Mutating a minibinder against a YqgF/RNase H-like domain

The target is the YqgF/RNase H-like domain-containing protein from Candidatus Peregrinibacteria.

Target sequence: MSSPTVLGFDIGTRHTGVAIAFADSGMAVTKDTIDHTSNEELLASIGALVAQHHVKHCILGLPRLPGGEEGGQAAFVRSIGDKLAQKGMKVSYIDERYTTARNSQYDGNAAAACSILTIYLERTKNLT

Starting binder sequence: SKKEAKKAKKEYIEELKTYLNFIEDMIKDIINADSGKKDSKKYFKIFLKSYKEYKKLLEKAKN

Structure prediction before any mutation:
């Protein structure tokens, strides 16, 4: 397996949507939502996915306030990303206004995570 | 392409070291933050298994 694996996350306060992609495939698929009650539990869940799937890059969606600004939820997401980066993980952020998660069969968190990854994959193709 | 193979091997070794360090830090966090929680034992097992796997890959890559 030579293609790098990328994870996408739609981080909420108690539920985090997860998607996975192999970078050269261009396709993101959903994984089970992480249910968490602490930052430590969320970080452990993410770390386990990184280790199990040989993940090279974590892409985090940045949520917005109703007016479009970053608020406390975005600060929370950035705090999780900073901790992952401190452990040596490559971390990038996608503004969730681009992710308009519209699902019919998926929970909203997982669909949003898929959209985040899809946007990342499209941006990396277009910037080469 | 001997030059490209040597570069790729070096990058692979550094990647494996990065995963090992990442896993070590995760294990330290689990030990420091939680003792006796059910989910902590689950994650500890995952990280320990992964650590052994990456360690074996690293030794193979160096040889």
């Amino acid at each position: 397996m030579s293609s790098p694996t990328v994870l996408g996350f739609d981080i909420g306060t108690r539920h985090t949507g997860v998607a996975i992609a192999f970078a050269d495939s261009g396709m993101a698929v959903t994984k089970d939502t992480i249910d968490h009650t602490s930052n430590e539990e969320l970080l452990a869940s993410i770390g386990a996915l990184v280790a199990q799937h040989h993940v090279k890059h974590c892409i985090l969606g940045l949520p917005r306030l109703p007016g479009g600004e970053e608020g406390g939820q975005a600060a929370f997401v950035r705090s999780i990303g900073d901790k992952l980066a401190q452990k040596g993980m490559k971390v990038s952020y996608i503004d969730e206004r681009y992710t308009t998660a519209r699902n019919s069969q998926y929970d909203g968190n997982a669909a949003a995570a898929c959209s985040i990854l899809t946007i990342y994959l499209e941006r990396t193709k277009n910037l080469t | 392409s001997k030059k490209e193979a040597k570069k790729a091997k070096k990058e692979y070794i550094e990647e494996l070291k990065t995963y090992l360090n990442f896993i070590e830090d995760m294990i330290k966090d689990i030990i420091n933050a939680d003792s006796g929680k059910k989910d902590s034992k689950k994650y500890f097992k995952i990280f320990l298994k992964s650590y052994k796997e990456y360690k074996k890959l690293l030794e193979k890559a160096k040889n």

Every structure and effect described here is a computed prediction, and none rests on a binding measurement.

Design 1. With the starting binder as the parent, what does F22L+F47L do?

Result: It ranks far lower, and no reliable pose emerges. In the parent, F22 on helix 1 rests against target G47, V50 and K87, while F47 on helix 2 covers target G47 and A48. Glycine and alanine leave a shallow surface that a broad ring may cover better than leucine, though either mutation could be responsible.

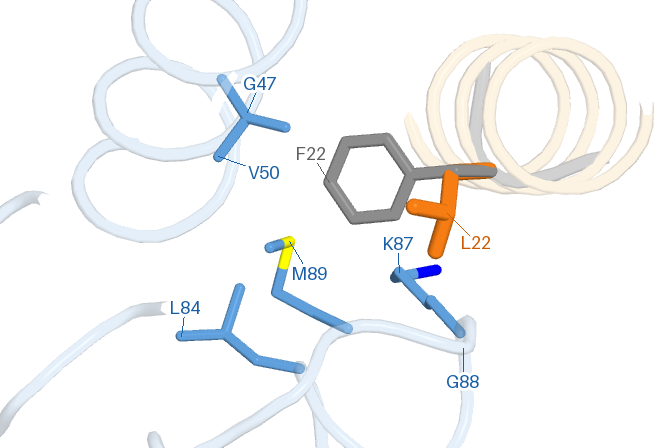
F22L overlaid on the parent's pose near target G47, V50 and K87, with the old side chain gray, the new one orange and target residues blue. The close-ups each come from a single predicted structure, whose polar contacts are dashed; the discussion ignores those that don't recur across predictions.

Design 2. How does M26N+D39K compare with the parent?

Result: It ranks about level, so the parent stays. Binder M26 lies against target A44 and K87, whereas the shorter, polar N26 keeps only K87. On helix 2, D39 puts a negative charge beside target E41, and K39 turns that pairing into a salt bridge. The charges match better, but the two mutations together bring no net gain.

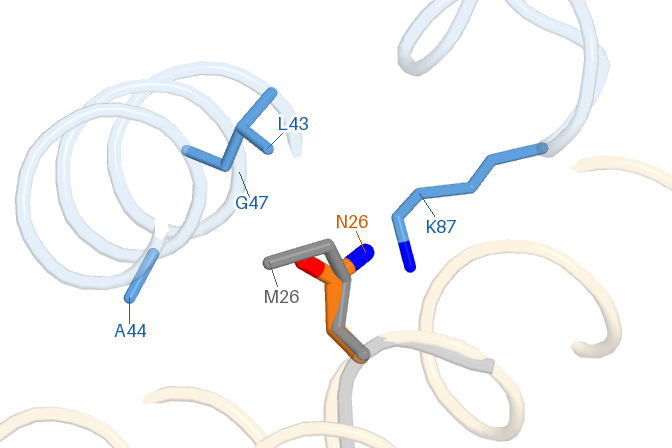
M26N beside target L43, A44, G47 and K87.

Design 3. What follows from D29N+F47Y+S50T?

Result: The predicted effect is strongly negative, with the binder's placement uncertain. N29 lacks the charge that let D29 form a salt bridge with target K87. Y47 adds a hydroxyl to the ring covering target G47 and A48, and T50 adds a methyl where serine only grazed target A51 and Q52. Their separate costs are unknown.

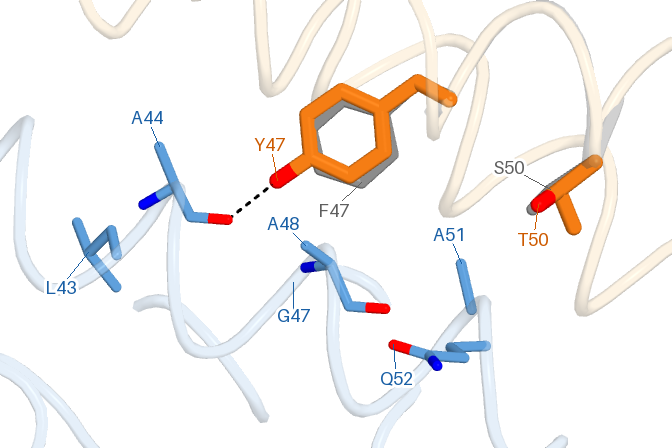
F47Y and S50T near target G47, A48, A51 and Q52.

Design 4. Where does M26F+F47N rank?

Result: Far lower than the parent, without a dependable pose. F26 puts a rigid ring where methionine met target A44 and K87, and N47 replaces the ring over target G47 and A48 with a small amide. Losing that nonpolar cover is a plausible cause, although this pair does not isolate it.

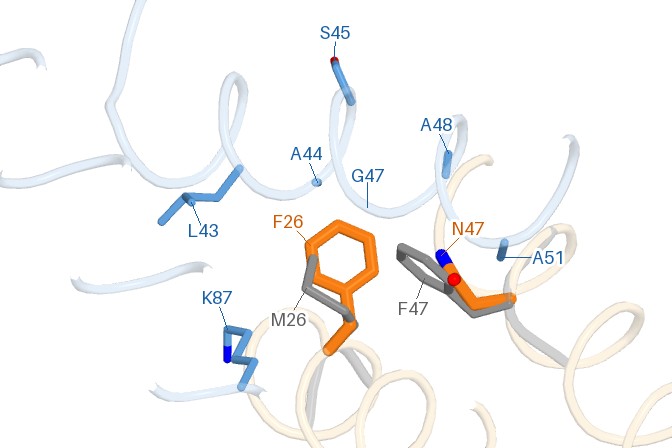
M26F and F47N on the parent's pose, with target A44, G47, A48 and K87.

Design 5. What is the effect of D25F+I46V?

Result: The pair is expected to reduce affinity. Binder D25 hardly reaches target K87, while F25 settles against it. V46 retains the contacts of I46 with target A48 and Q52, but nearby binder Y43 loses touch with A48. Looser packing along helix 2 may outweigh whatever the new ring adds.

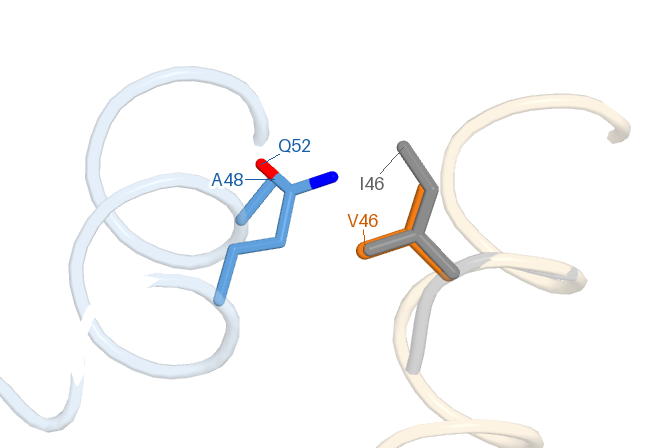
I46V next to target A48 and Q52.

Design 6. How does the binder respond to E15P+M26Q+Y43D?

Result: Its rank falls steeply, and no clear binding mode remains. P15 gives up the salt bridge from E15 to target K56 and may distort helix 1. Q26 is more polar than the methionine facing target A44 and K87. D43 replaces a ring that covered target A44, S45 and A48 and hydrogen-bonded to S45, bringing an acid near target E41. Any of these could contribute.

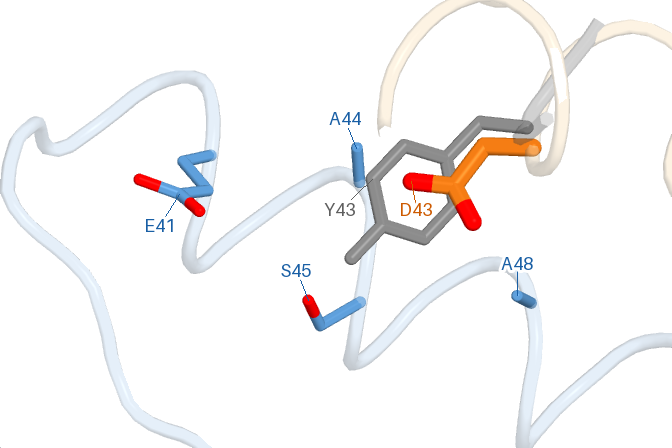
Y43D overlaid on the parent's pose beside target E41, A44, S45 and A48.

Design 7. What happens with M26R+Y43F?

Result: A large drop in affinity is predicted, and the pose is unresolved. R26 brings a positive charge to where methionine touched target A44 and the positively charged K87. F43 keeps the ring of Y43 but lacks the hydroxyl that bonded to target S45. Repulsion between R26 and target K87 is a reasonable, unproven explanation.

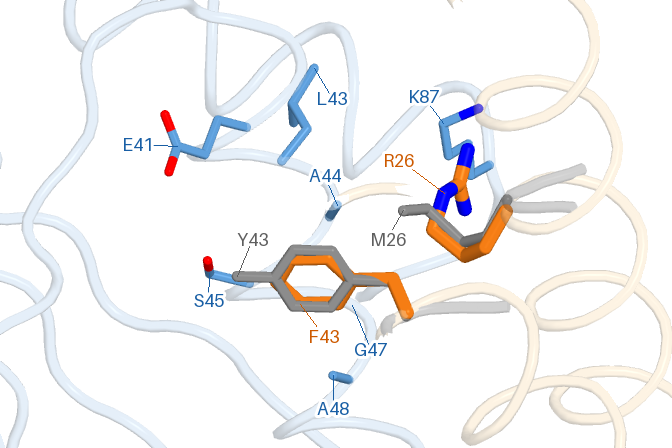
M26R and Y43F on the parent's pose, near target A44, S45 and K87.

Design 8. How does F22W+Y43T fare?

Result: It ranks much lower and cannot be placed reliably. Tryptophan may be too bulky for the space F22 occupies among target G47, V50 and K87. Threonine, which suits helices poorly, is also unlikely to span target A44, S45 and A48 as Y43 does.

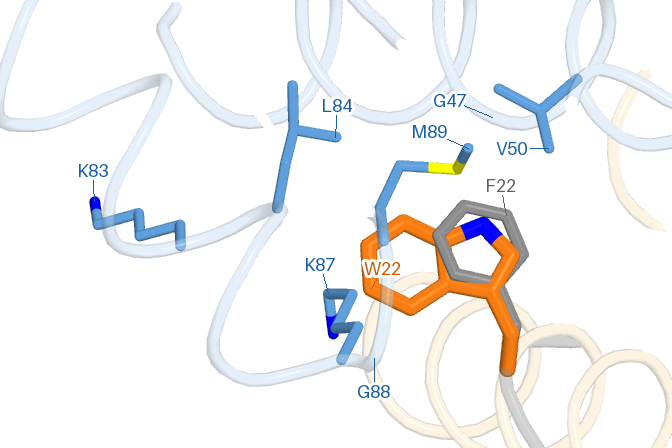
F22W superimposed on the parent's pose among target G47, V50, L84, K87 and M89.

Design 9. What comes of A33Q+I46A+F47G?

Result: The predicted effect is large and negative, leaving no trustworthy pose. A33, in the binder's loop, only brushes target E40. The other mutations strip away side chains covering target G47, A48 and Q52, and glycine can also loosen a helix, so the helix 2 changes seem the likelier cause.

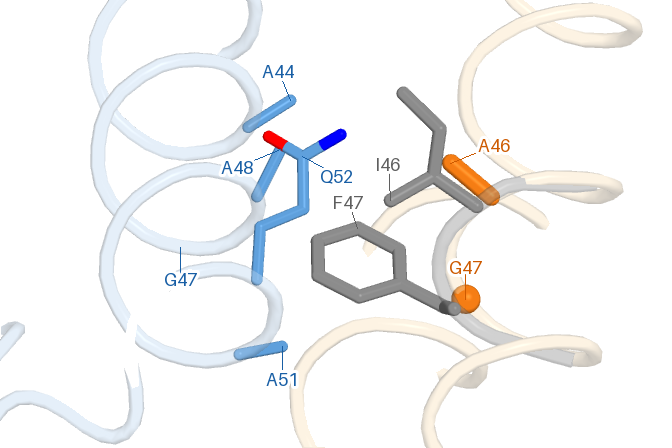
I46A and F47G on the parent's pose, facing target G47, A48 and Q52.

Design 10. Where does D25S+I30V+D39K rank?

Result: It ranks higher and becomes the parent. S25 packs against and hydrogen-bonds to target K87, which D25 scarcely reached. K39 replaces the like-charge pairing with target E41 by a salt bridge. Binder position 30 makes no lasting target contact before or after, and binder Y43 loses its contact with target A48. The new polar contacts plausibly explain the gain, but D39K brought none alongside M26N, so it cannot take sole credit.

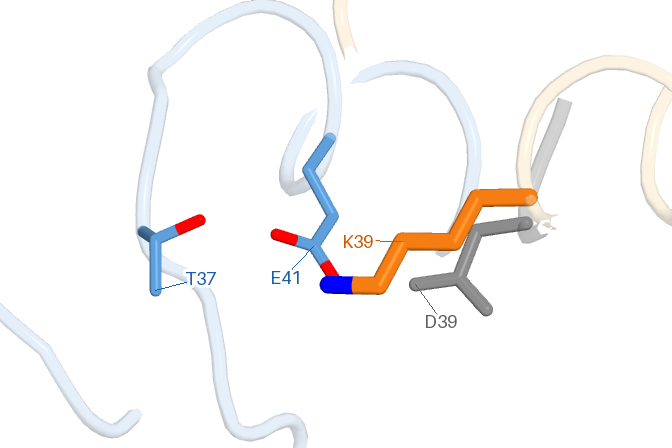
D39K with target T37 and E41.

Design 11. What does T18Q+F22D do to this parent?

Result: It is expected to reduce affinity sharply, and the binder finds no convincing pose. T18 only skims target G88, whereas F22 lies against target G47, V50 and K87. Aspartate there would remove the ring and put a charge on a largely nonpolar patch, probably the greater cost.

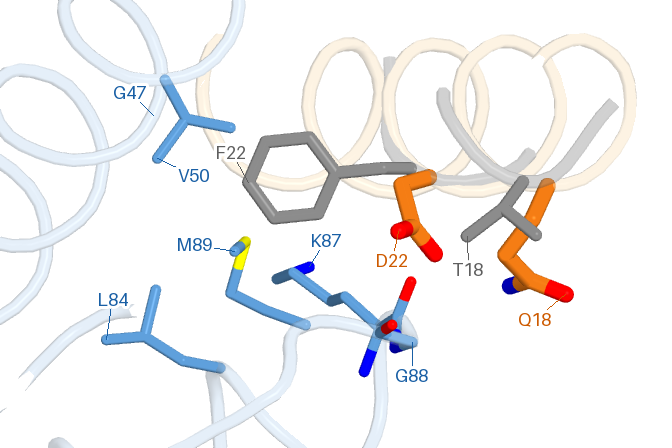
F22D and T18Q overlaid on the parent's pose near target G47, V50, K87 and G88.

Design 12. How does Y43M+Y54N compare?

Result: The predicted effect is neutral, and neither mutation is kept. M43 still lies on target A44 and S45, without tyrosine's hydrogen bond. N54 loses the packing and hydrogen bonds that Y54 made with target A51 and H54. Elsewhere, binder E15 parts from target K56, binder Y19 loses its bond to the target H54 backbone, and binder T18 gains contact with target G88. The contacts do not explain why these losses cost so little.

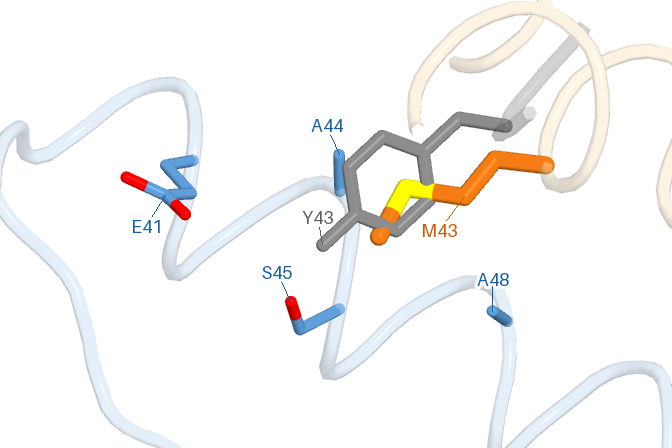
Y43M beside target E41, A44, S45 and A48.

Design 13. What is predicted for E15Y+F22R+K39A?

Result: A far lower rank, with the pose in doubt. Y15 and A39 cannot form the parent's salt bridges to target K56 and E41, respectively. R22 trades the ring on target G47 and V50 for a positive charge near K87. Both charge pairing and central packing are likely to suffer.

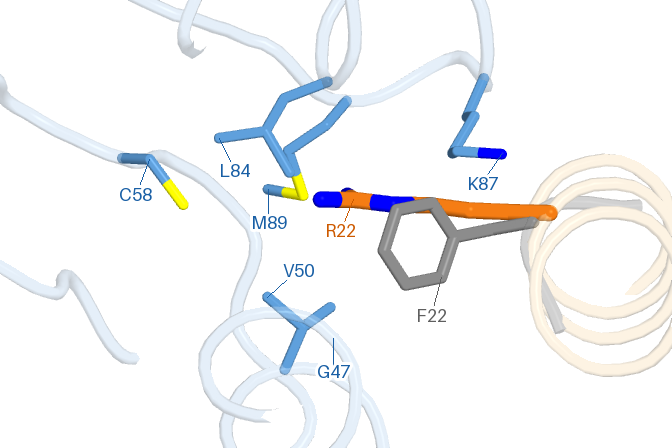
F22R on the parent's pose among target G47, V50, L84, K87 and M89.

Design 14. What follows from F22K+F47Y+Y54D?

Result: Predicted affinity drops greatly, and no pose is well supported. K22 puts a charge in place of the ring beside target V50 and K87, Y47 adds a hydroxyl near target A44, G47 and A48, and D54 removes the ring on target A51 and H54. Since design 12 tolerated losing Y54, suspicion leans toward the other positions, though aspartate need not behave like asparagine.

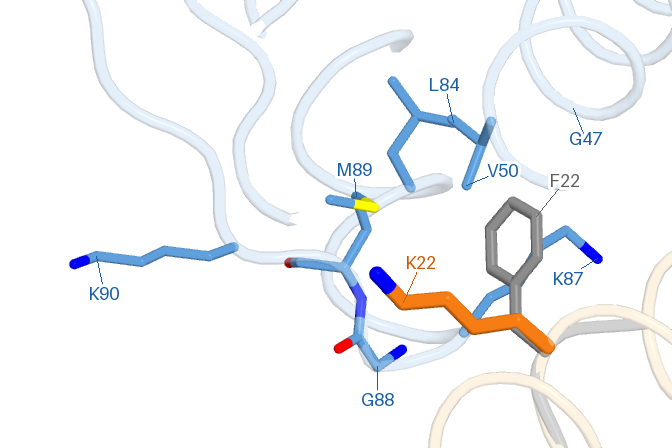
F22K superimposed on the parent's pose near target G47, V50, K87 and M89.

Design 15. How does M26F+Y43H fare?

Result: It ranks lower. F26 keeps methionine's contacts with target A44, G47 and K87 and adds L43. H43 preserves the packing on target A44 and S45 and the hydrogen bond to S45, while binder K39 gains a bond to the backbone of target D35. Nothing in these contacts accounts for the decline, a reminder that extra contacts need not mean a better fit.

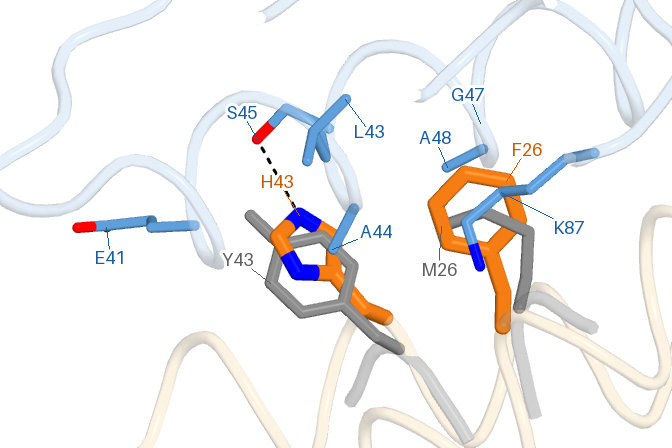
M26F and Y43H with target L43, A44, S45, G47 and K87.

Design 16. What is the effect of K39E+F47Y+Y54F?

Result: The predicted effect is negative. E39 loses the salt bridge to target E41. Y47 stays on target G47 and A48 and hydrogen-bonds to the A44 backbone. F54 still touches target H54 but loses A51 and tyrosine's hydrogen bonds. Binder Y19 shifts its bonding from the backbone of target H54 and V55 to that of V50, while binder Y43 and S50 gain contact with target A48 and A51, respectively. The new contacts apparently do not make up for those lost.

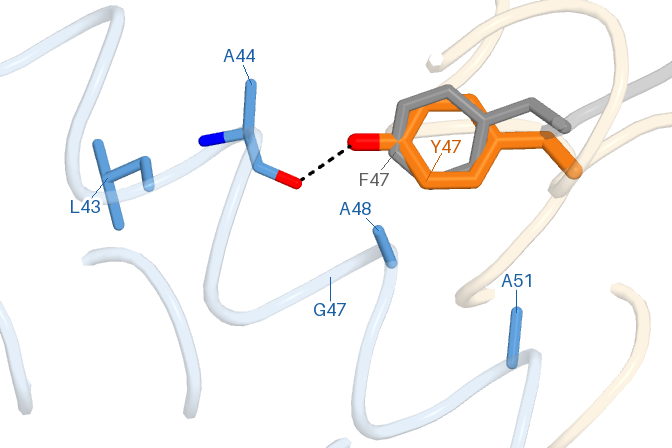
F47Y facing target A44, G47, A48 and A51.

Design 17. What happens with Y19M+Y43F?

Result: The pair is expected to enhance affinity and is carried forward as the parent. Y19 lay against target H54 and V55 and bonded to their backbone; M19 packs against target V50 and H54 instead. F43 stays on target A44 and S45 without the hydrogen bond, and binder M26 now reaches target L43. Nonpolar packing may serve better here than hydroxyls that must shed water to bond. Y43F also appeared in design 7, which points toward M26R as the problem there, although the parents differ.

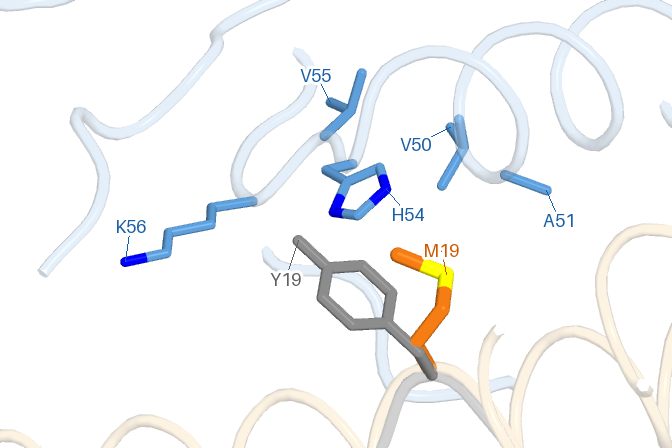
Y19M near target V50, A51, H54 and V55.

Design 18. Where does E14K+M26N rank?

Result: About level with the parent, which is retained. Binder position 14 has no persistent target contact with either charge. N26 only grazes target L43, A44, G47 and K87, where methionine packed, and binder S25 loses its hydrogen bonding to K87. Together with design 2, this suggests that methionine's packing here is dispensable.

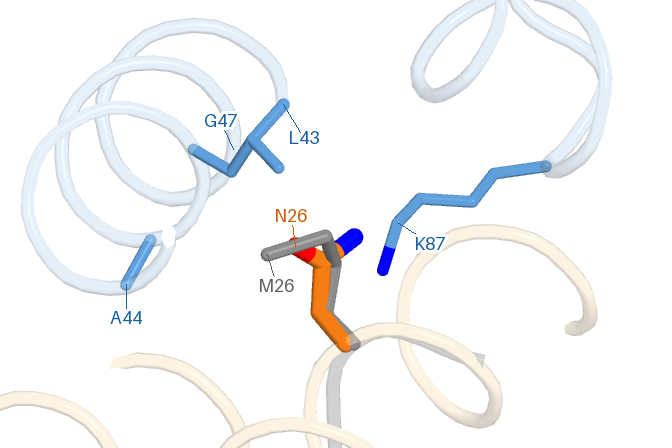
M26N alongside target L43, A44, G47 and K87.

Design 19. What does T18I+K49E+K60D do?

Result: Predicted affinity is essentially unchanged, and the parent stays. I18, like T18, only brushes target G88, and binder positions 49 and 60 do not engage the target before or after. Even charge reversals seem to matter little at these sites.

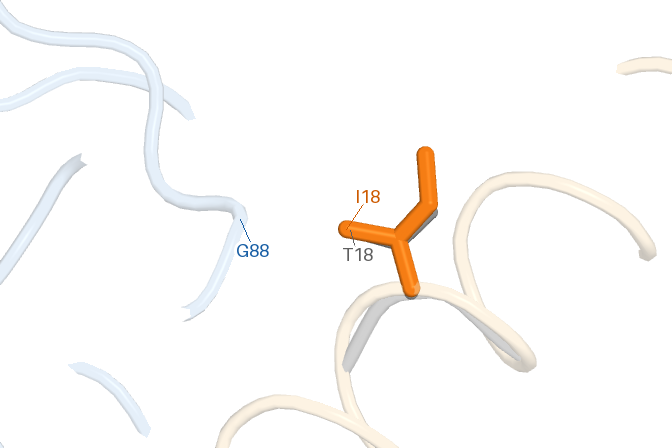
T18I next to target G88.

The best overall is design 17, which carries Y19M+D25S+I30V+D39K+Y43F, ranks higher than the starting binder and has a confidently predicted interface.

Final sequence: SKKEAKKAKKEYIEELKTMLNFIESMIKDVINADSGKKKSKKFFKIFLKSYKEYKKLLEKAKN

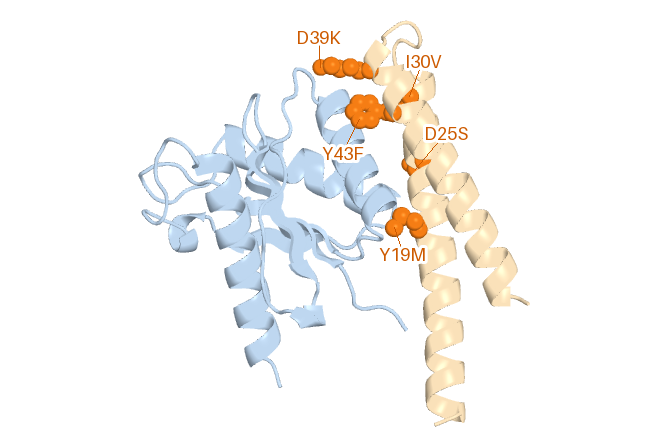
The whole final complex, with the target pale blue, the binder pale orange and side chains that differ from the start as orange spheres.

The predictions favor a binder whose two helices lay nonpolar side chains over the target's helical surface from A44 to A51. Phenylalanine is the favored residue at binder position 22, against target G47, V50, L84, K87 and M89, and at position 47, over target A44, G47 and A48. Every design that changes either ranks lower, though always with other mutations present. Around them, binder I23 meets target A51, binder I46 meets target A48 and Q52, and M19 with F43 is preferred to the two tyrosines.

At the edges, the favored design complements the target's charges: binder K39 pairs with target E41, E15 with target K56 and D29 with target K87, which binder S25 also hydrogen-bonds. Binder M26 and Y54 touch the target but appear replaceable in some combinations, and positions 14, 18, 49 and 60 tolerate change. The predictions argue against charged or differently sized residues at binder position 22 and against small or polar ones at 47. More tentatively, they disfavor arginine or phenylalanine at 26, an acid facing target E41, and proline or glycine within the binding helices.